The target is the bacterial DNA-directed RNA polymerase subunit omega.

Target sequence: MARVTVEDCLDKVETRFDLVVLASMRANKILKNGYSESMENEKKEKATVVALREIAESEITSEQILRNEIEG

Starting nanobody, numbered sequentially along the chain: QVQLQESGGGLVQAGGSLRLSCVASGRSLSNFIMVWFRQAPGKERKFVAAIYRSLVAYAESVKGRFTISRDNAKNTVHLQMNSLKPEDTAVYYCHSFPIGSSEEYWGKGTQVTVSS

Predicted complex (target, then binder):
């Protein structure tokens, strides 16, 4: 599946606003690092789409994203 | 500007509990990441717990024993510390920053001492 929706992520977060913030934090980290494991380097996707897929598939948790924002 | 004031520290025997509070003034905390750090004498400040809206994170050493929560109406963040151990002895600092900003604020700290 090439598409991730907000509905795919709703059981991982309390609100859509939290999801947007969480995905933005993760996407910024992806852009800083140049890739994430889920990109597999075969596709050039927007970091936001990669972040949403990671959250939806439980490849990264809200706790991990928040902790990365704090610790860098 | 944001000013942070911690309270609730003290001396407690191992196995005991304490509840720390961090009250913010100046601005609403709802759009800030609120963090507890702790620093033992001669050591680096270490992450304990964080909260942003409904999202929480904990250091592995405190999971299951500490609970962070927030009361937006009182502009306050709490850290409930249960099953305290001597290694939890430290000054506990409240730290706050908005996402995507270089702004950051620190409280003056509150001492927690856990005796064996």
């Amino acid at each position: 599946m090439a598409r991730v929706t907000v509905e795919d992520c709703l059981d991982k977060v309390e609100t859509r606003f939290d999801l947007v913030v969480l995905a933005s934090m993760r996407a910024n980290k992806i852009l800083k690092n140049g890739y994430s494991e889920s990109m597999e380097n075969e596709k050039k996707e927007k970091a936001t789409v990669v972040a949403l897929r990671e959250i939806a598939e439980s490849e990264i948790t809200s706790e991990q994203i928040l902790r990365n924002e704090i610790e860098g | 500007q944001v000013q942070l004031q911690e309270s609730g520290g003290g001396l407690v025997q191992a196995g005991g509990s304490l509840r720390l509070s961090c009250v913010a003034s100046g601005r609403s905390l709802s759009n800030f990441i609120m963090v507890w750090f702790r620093q033992a004498p001669g050591k680096e400040r270490k992450f304990v717990a964080a909260i942003y809206r409904s999202l929480v994170a904990y250091a592995e050493s405190v999971k299951g024993r500490f609970t962070i929560s927030r009361d937006n109406a009182k502009n306050t963040v709490h850290l409930q510390m249960n099953s305290l151990k001597p290694e939890d002895t430290a000054v506990y600092y409240c730290h706050s920053f908005p996402i995507g900003s270089s702004e950051e604020y620190w409280g003056k700290g509150t001492q927690v001492t856990v005796s064996s």

All structures and binding effects described here were computed, not measured.

## Variant 1

The A57E + G100S variant was thought to leave the binder less able to bind the target. Neither it nor the starting design had a reliable pose, so contacts could not explain these CDR2 and CDR3 swaps. The start remained the working design.

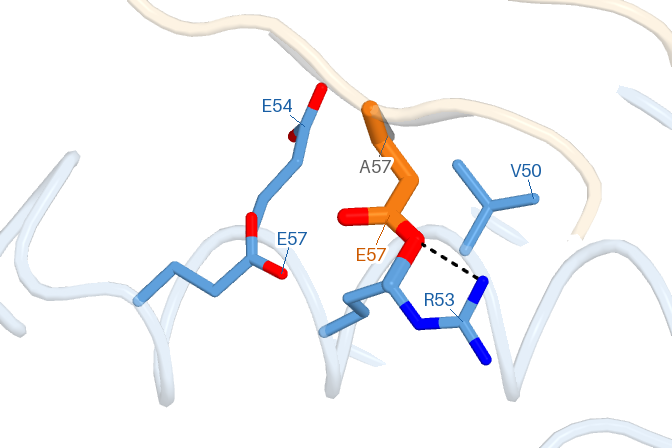
A57E near target V50, R53, E54 and E57, with the old binder laid onto the new pose (old side chain gray, new orange, target residues blue). Only one of the repeated predictions is pictured each time, with dashes for its possible hydrogen bonds; the discussion ignores those that don't recur across predictions.

## Variant 2

With S54G + Y58G, the binder was expected to bind less avidly than the working design. Two glycines may have made CDR2 too flexible, but there was no trustworthy pose to check. Both swaps were dropped.

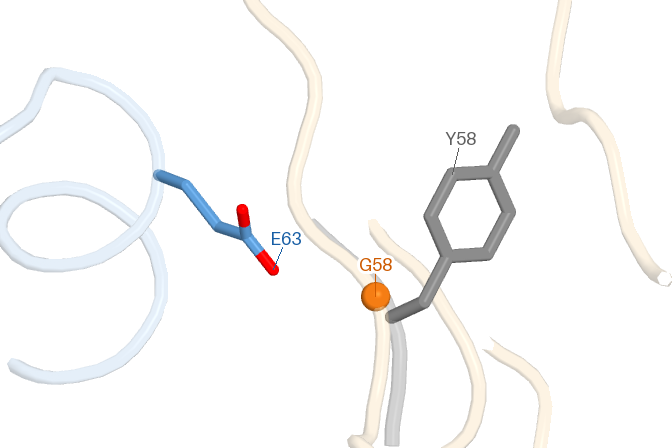
Y58G with target E63.

## Variant 3

When L55V + V56T was introduced, the predicted complex was weaker. The pair shortened one CDR2 side chain and made its neighbor more polar. Placement on the target stayed uncertain, and neither swap was kept.

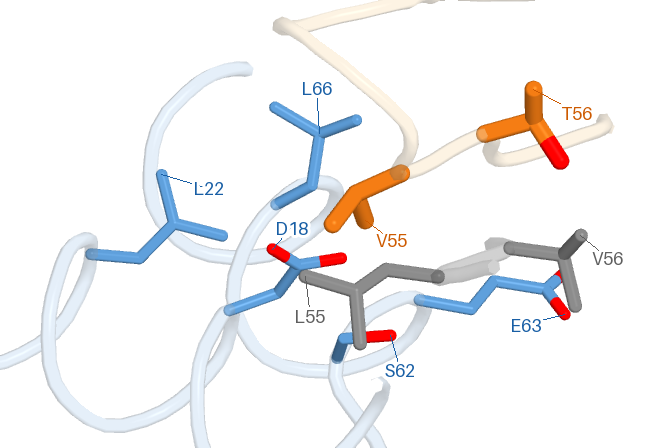
L55V + V56T with target D18, L22, S62, E63 and L66.

## Variant 4

Making L29I + V56T was predicted to compromise binding. The CDR1 swap only moved a branch in a hydrophobic side chain, and with the pose unresolved, the cause was unclear. The working design stood.

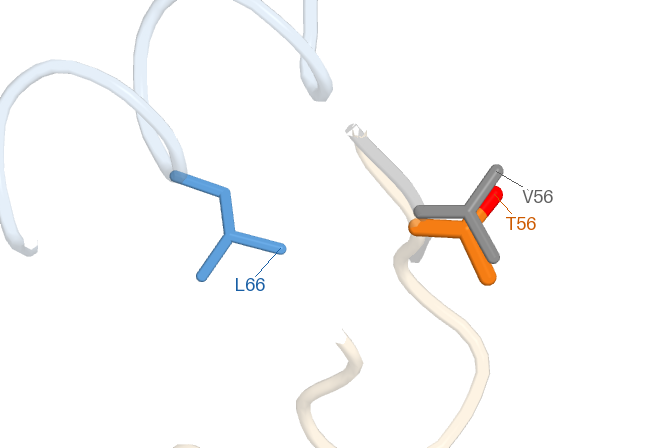
V56T with target L66.

## Variant 5

R53F + I99F was predicted to be an improvement, and a credible pose emerged. In CDR2, binder F53 lay against target F17 and V21. In CDR3, binder F99 met target M25, N28 and E69.

Aromatic rings offer broad surfaces for covering exposed nonpolar groups, so these two plausibly anchored the loops on the target's helices. Their separate contributions were unknown. This became the working design.

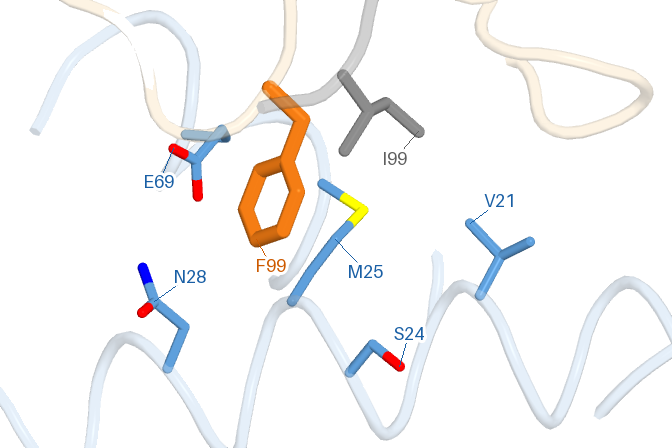
I99F with target V21, S24, M25, N28 and E69.

## Variant 6

For the S54N + A57Y variant, predicted binding deteriorated. Binder S54 had hydrogen-bonded to target D18, which asparagine only grazed. Binder Y57 touched the same target residues as alanine: E63, L66 and R67.

Binder A50 gained target I70, but framework F37 lost it, and framework F47 lost target R67 and E71. The bulky tyrosine may have pushed the framework away. Both swaps were discarded.

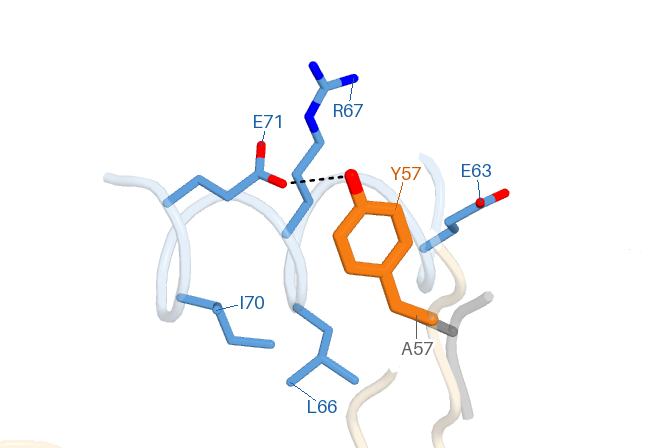
A57Y with target E63, L66, R67, I70 and E71.

## Variant 7

The A50I + F97Y variant was thought to leave the binder better able to bind. In CDR2, binder A50 had touched target L66, and isoleucine reached I70 as well. In CDR3, binder Y97 kept the ring's packing against target E69 and I70 and added a hydrogen bond to E69.

Nearby, binder L55 gained target L66, and binder E60 formed a salt bridge with target R67, though close to the like-charged target E63. Binder I33 lost target I70, and binder Y58 lost a backbone hydrogen bond to target E63. Fuller hydrophobic packing and the new polar bonds apparently outweighed these costs. Both swaps were carried forward.

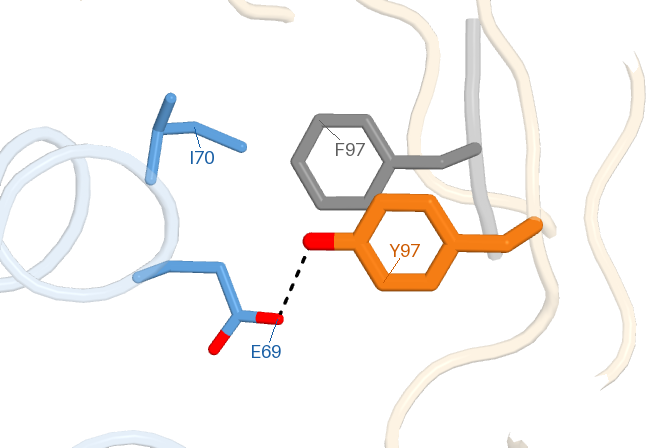
F97Y with target E69 and I70.

## Variant 8

The binder with L55M + F99D was expected to bind far less avidly than the working design. Binder M55 kept leucine's contacts with target D18, V21 and L22 but lost L66. Binder D99 gave up the ring's packing against target S24, M25, N28 and E69, and put a negative charge near E69. Binder Y97 also lost target I70.

Repulsion probably compounded the loss of packing. The pair was rejected.

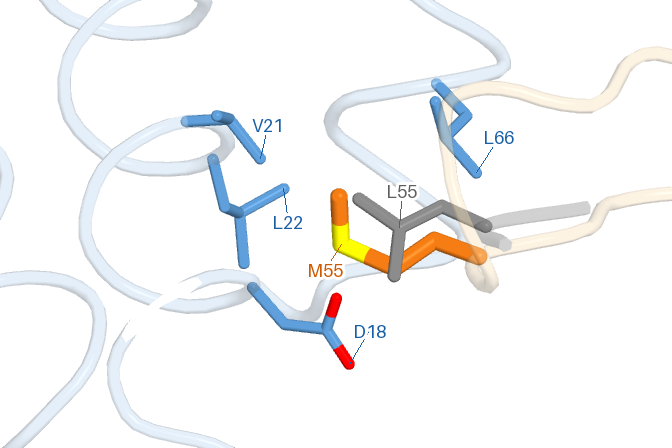
L55M with target D18, V21, L22 and L66.

## Variant 9

When A59Q + F99S was introduced, the modelled complex was weaker. Binder Q59, like alanine, only brushed target R67, and binder E60 lost its salt bridge to that residue. Binder S99 made no lasting contact, suggesting that serine was too small to replace the ring. Neither swap was kept.

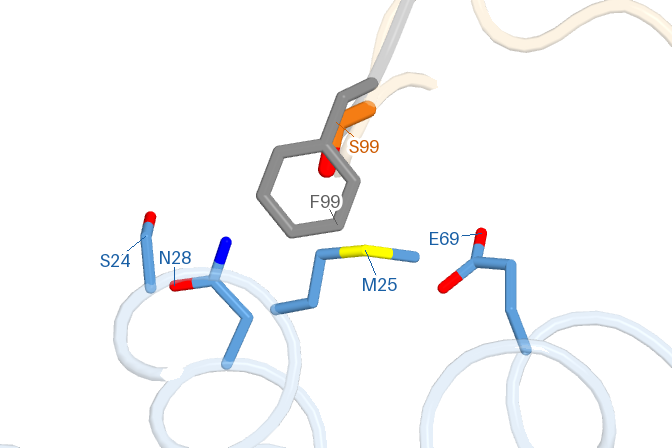
F99S with target S24, M25, N28 and E69.

## Variant 10

Making S54R + V56T was predicted to improve binding. Binder S54 had offered a hydrogen bond to target D18. Arginine, long and positively charged, packed against D18 and formed salt bridges with both it and target E14. Binder T56, like valine, hardly met target L66.

The contacts pointed to charge pairing as the explanation, although R54 was not tested alone. Both swaps joined the working design.

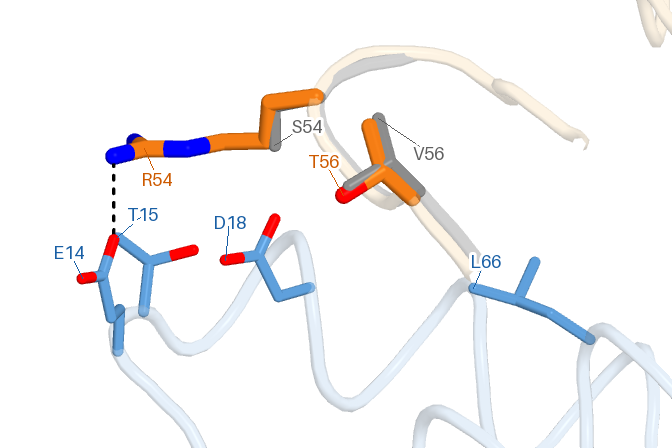
S54R + V56T with target E14, T15, D18 and L66.

## Variant 11

L55V + S102E was predicted to be a large setback. Binder V55 retained target D18, L22 and L66 but lost V21, and binder F47 lost target E71. Binder position 102, in CDR3, had no stable contact before or after.

Valine may have been too short for this hydrophobic patch, though the added negative charge could also have mattered near an acidic surface. Both were dropped.

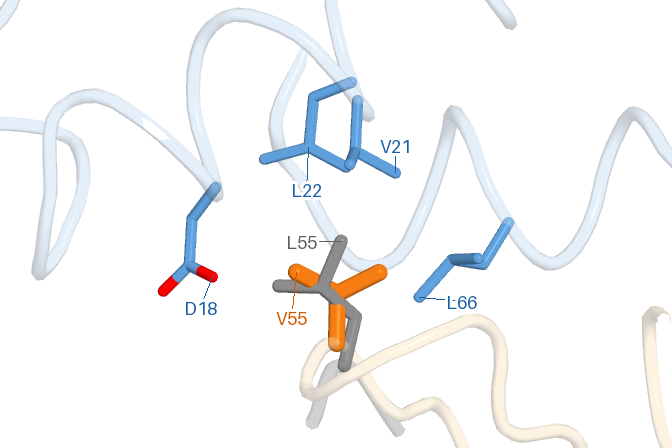
L55V with target D18, V21, L22 and L66.

## Variant 12

For the I50A + Y52L variant, predicted binding deteriorated sharply. Binder A50 still touched target L66 and I70, and binder I33 regained I70. However, binder Y52 had rested on target V21 and M25, whereas leucine only skimmed these and L66. Binder L55 lost target D18, V21 and L66.

Shrinking two side chains seemed to loosen the surrounding CDR2 packing. The working design was unchanged.

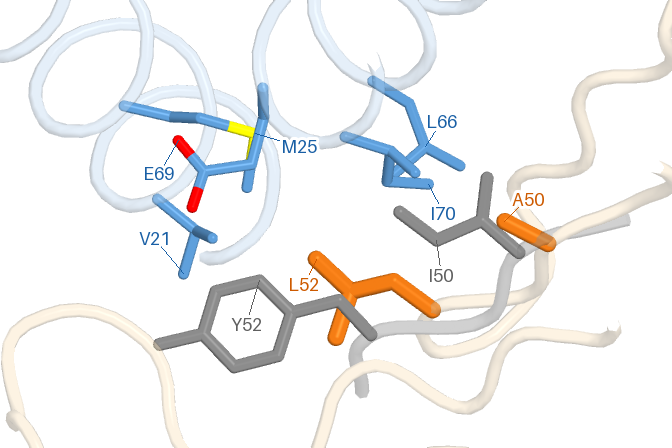
I50A + Y52L with target V21, M25, L66, E69 and I70.

## Variant 13

The I50A + L55V variant was thought to leave the binder much less able to bind. Binder A50 again kept target L66 and I70. Binder V55 lost target D18 and V21, touching L22, S62 and L66 instead.

Binder F37 and Y97 lost target I70. In exchange, binder I33 gained it, binder Y52 reached target L66, and binder Y58 regained its backbone hydrogen bond to target E63. This rearrangement apparently could not replace the missing hydrophobic bulk, and the pair was set aside.

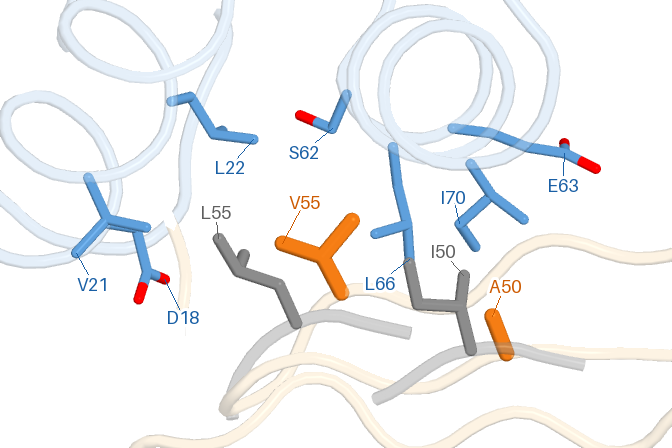
I50A + L55V with target D18, V21, L22, S62, E63, L66 and I70.

## Variant 14

With I50E + Y52F, the binder was expected to bind far less avidly than the working design, and no reliable pose remained. Burying a charge where binder I50 had met target L66 and I70 would be costly, though removing the hydroxyl of binder Y52 may have contributed. Neither swap was retained.

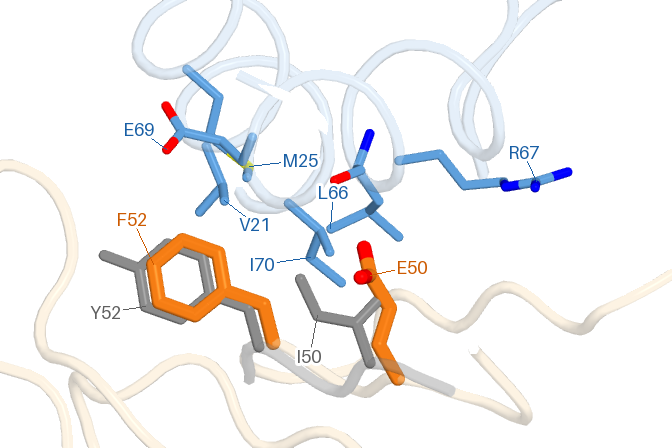
I50E + Y52F with target V21, M25, L66, R67, E69 and I70.

## Variant 15

When I50S + Y52T was introduced, the predicted complex was much weaker, again without a dependable pose. Small polar side chains presumably could not cover target L66, I70, V21 and M25 as isoleucine and tyrosine had. Both swaps were discarded.

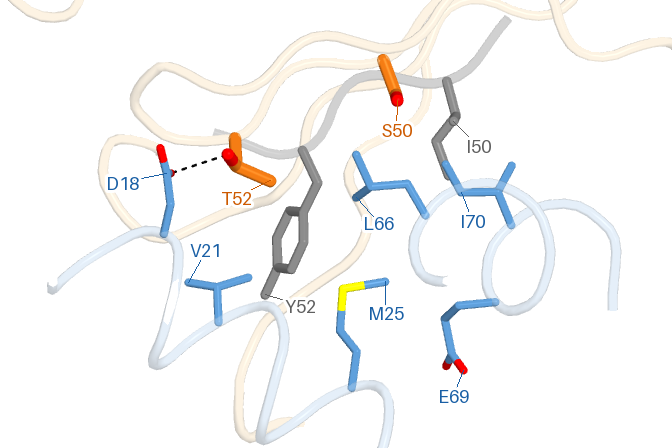
I50S + Y52T with target D18, V21, M25, L66, E69 and I70.

## Variant 16

Making I50L + Y58N was predicted to leave binding essentially untouched. Binder L50 preserved the packing against target L66 and I70. Binder Y58 had only grazed target R67, while N58 made a backbone hydrogen bond to it.

Leucine seemed an adequate substitute for isoleucine, unless the two swaps offset each other. The working design stayed as it was.

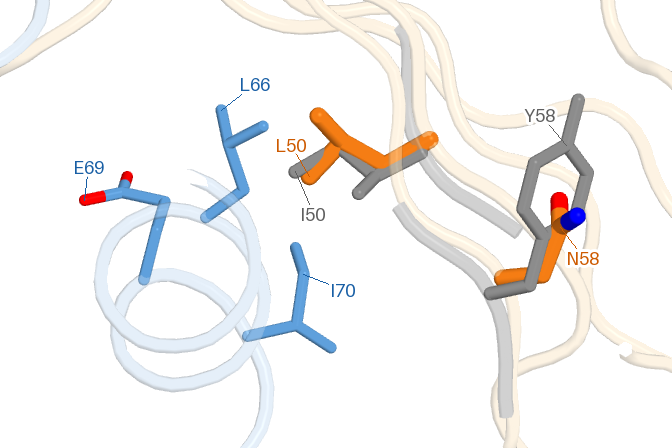
I50L + Y58N with target L66, E69 and I70.

## Variant 17

I33A + Y58F was predicted to be a setback. In CDR1, binder I33 had leaned on target E69, but alanine held no contact, and binder Y97 also lost its packing there. Binder F58 gained a backbone hydrogen bond to target R67, apparently too little to compensate. The pair was dropped.

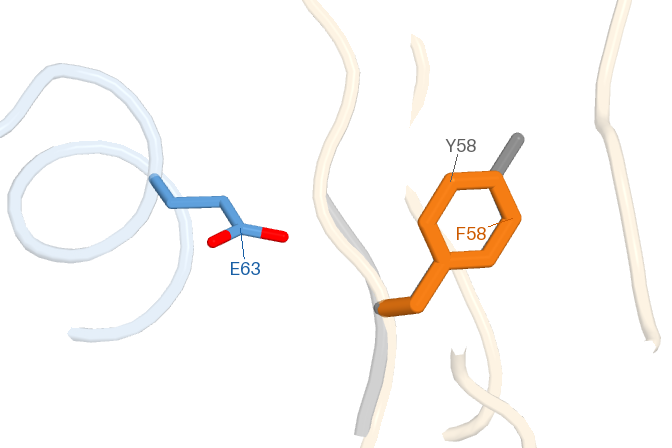
Y58F with target E63.

## The best design

Variant 10 was the best overall, carrying A50I + R53F + S54R + V56T + F97Y + I99F. It was predicted to bind far better than the start, with moderate confidence in its interface.

Final sequence: QVQLQESGGGLVQAGGSLRLSCVASGRSLSNFIMVWFRQAPGKERKFVAIIYFRLTAYAESVKGRFTISRDNAKNTVHLQMNSLKPEDTAVYYCHSYPFGSSEEYWGKGTQVTVSS

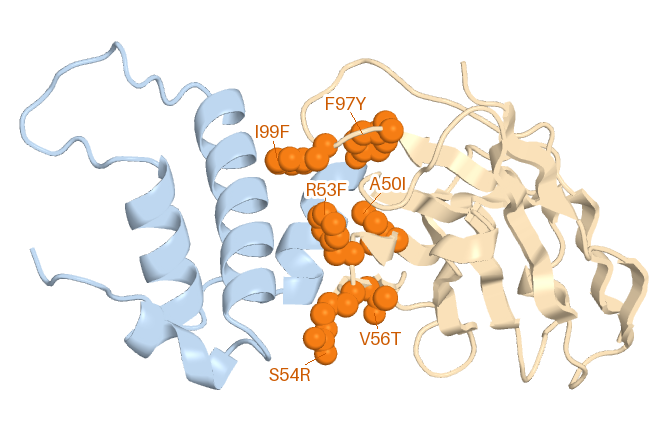
The whole final complex, with the target pale blue, the binder pale orange and side chains that differ from the start as orange spheres.

## What this target wants

The predictions favored substantial hydrophobic side chains in CDR2: isoleucine or leucine at binder position 50 against target L66 and I70, aromatic Y52 and F53 over target F17, V21 and M25, and binder L55 reaching target V21, L22 and L66. In CDR3, they favored a ring at 99 across target S24, M25, N28 and E69. Binder I33 supported the packing at target E69, while binder V35, F37 and F47 surrounded target I70.

Polar partners completed the modelled interface. Binder R54 paired with target E14 and D18, binder Y97 with target E69, and framework E60 and K63 with target R67 and E63, respectively.

Since swaps came in pairs, the cautions are inferences. The predictions argued against shrinking binder positions 33, 50, 52, 55 or 99, adding bulk at 57, and placing an acid against the target's hydrophobic patch or beside its E69.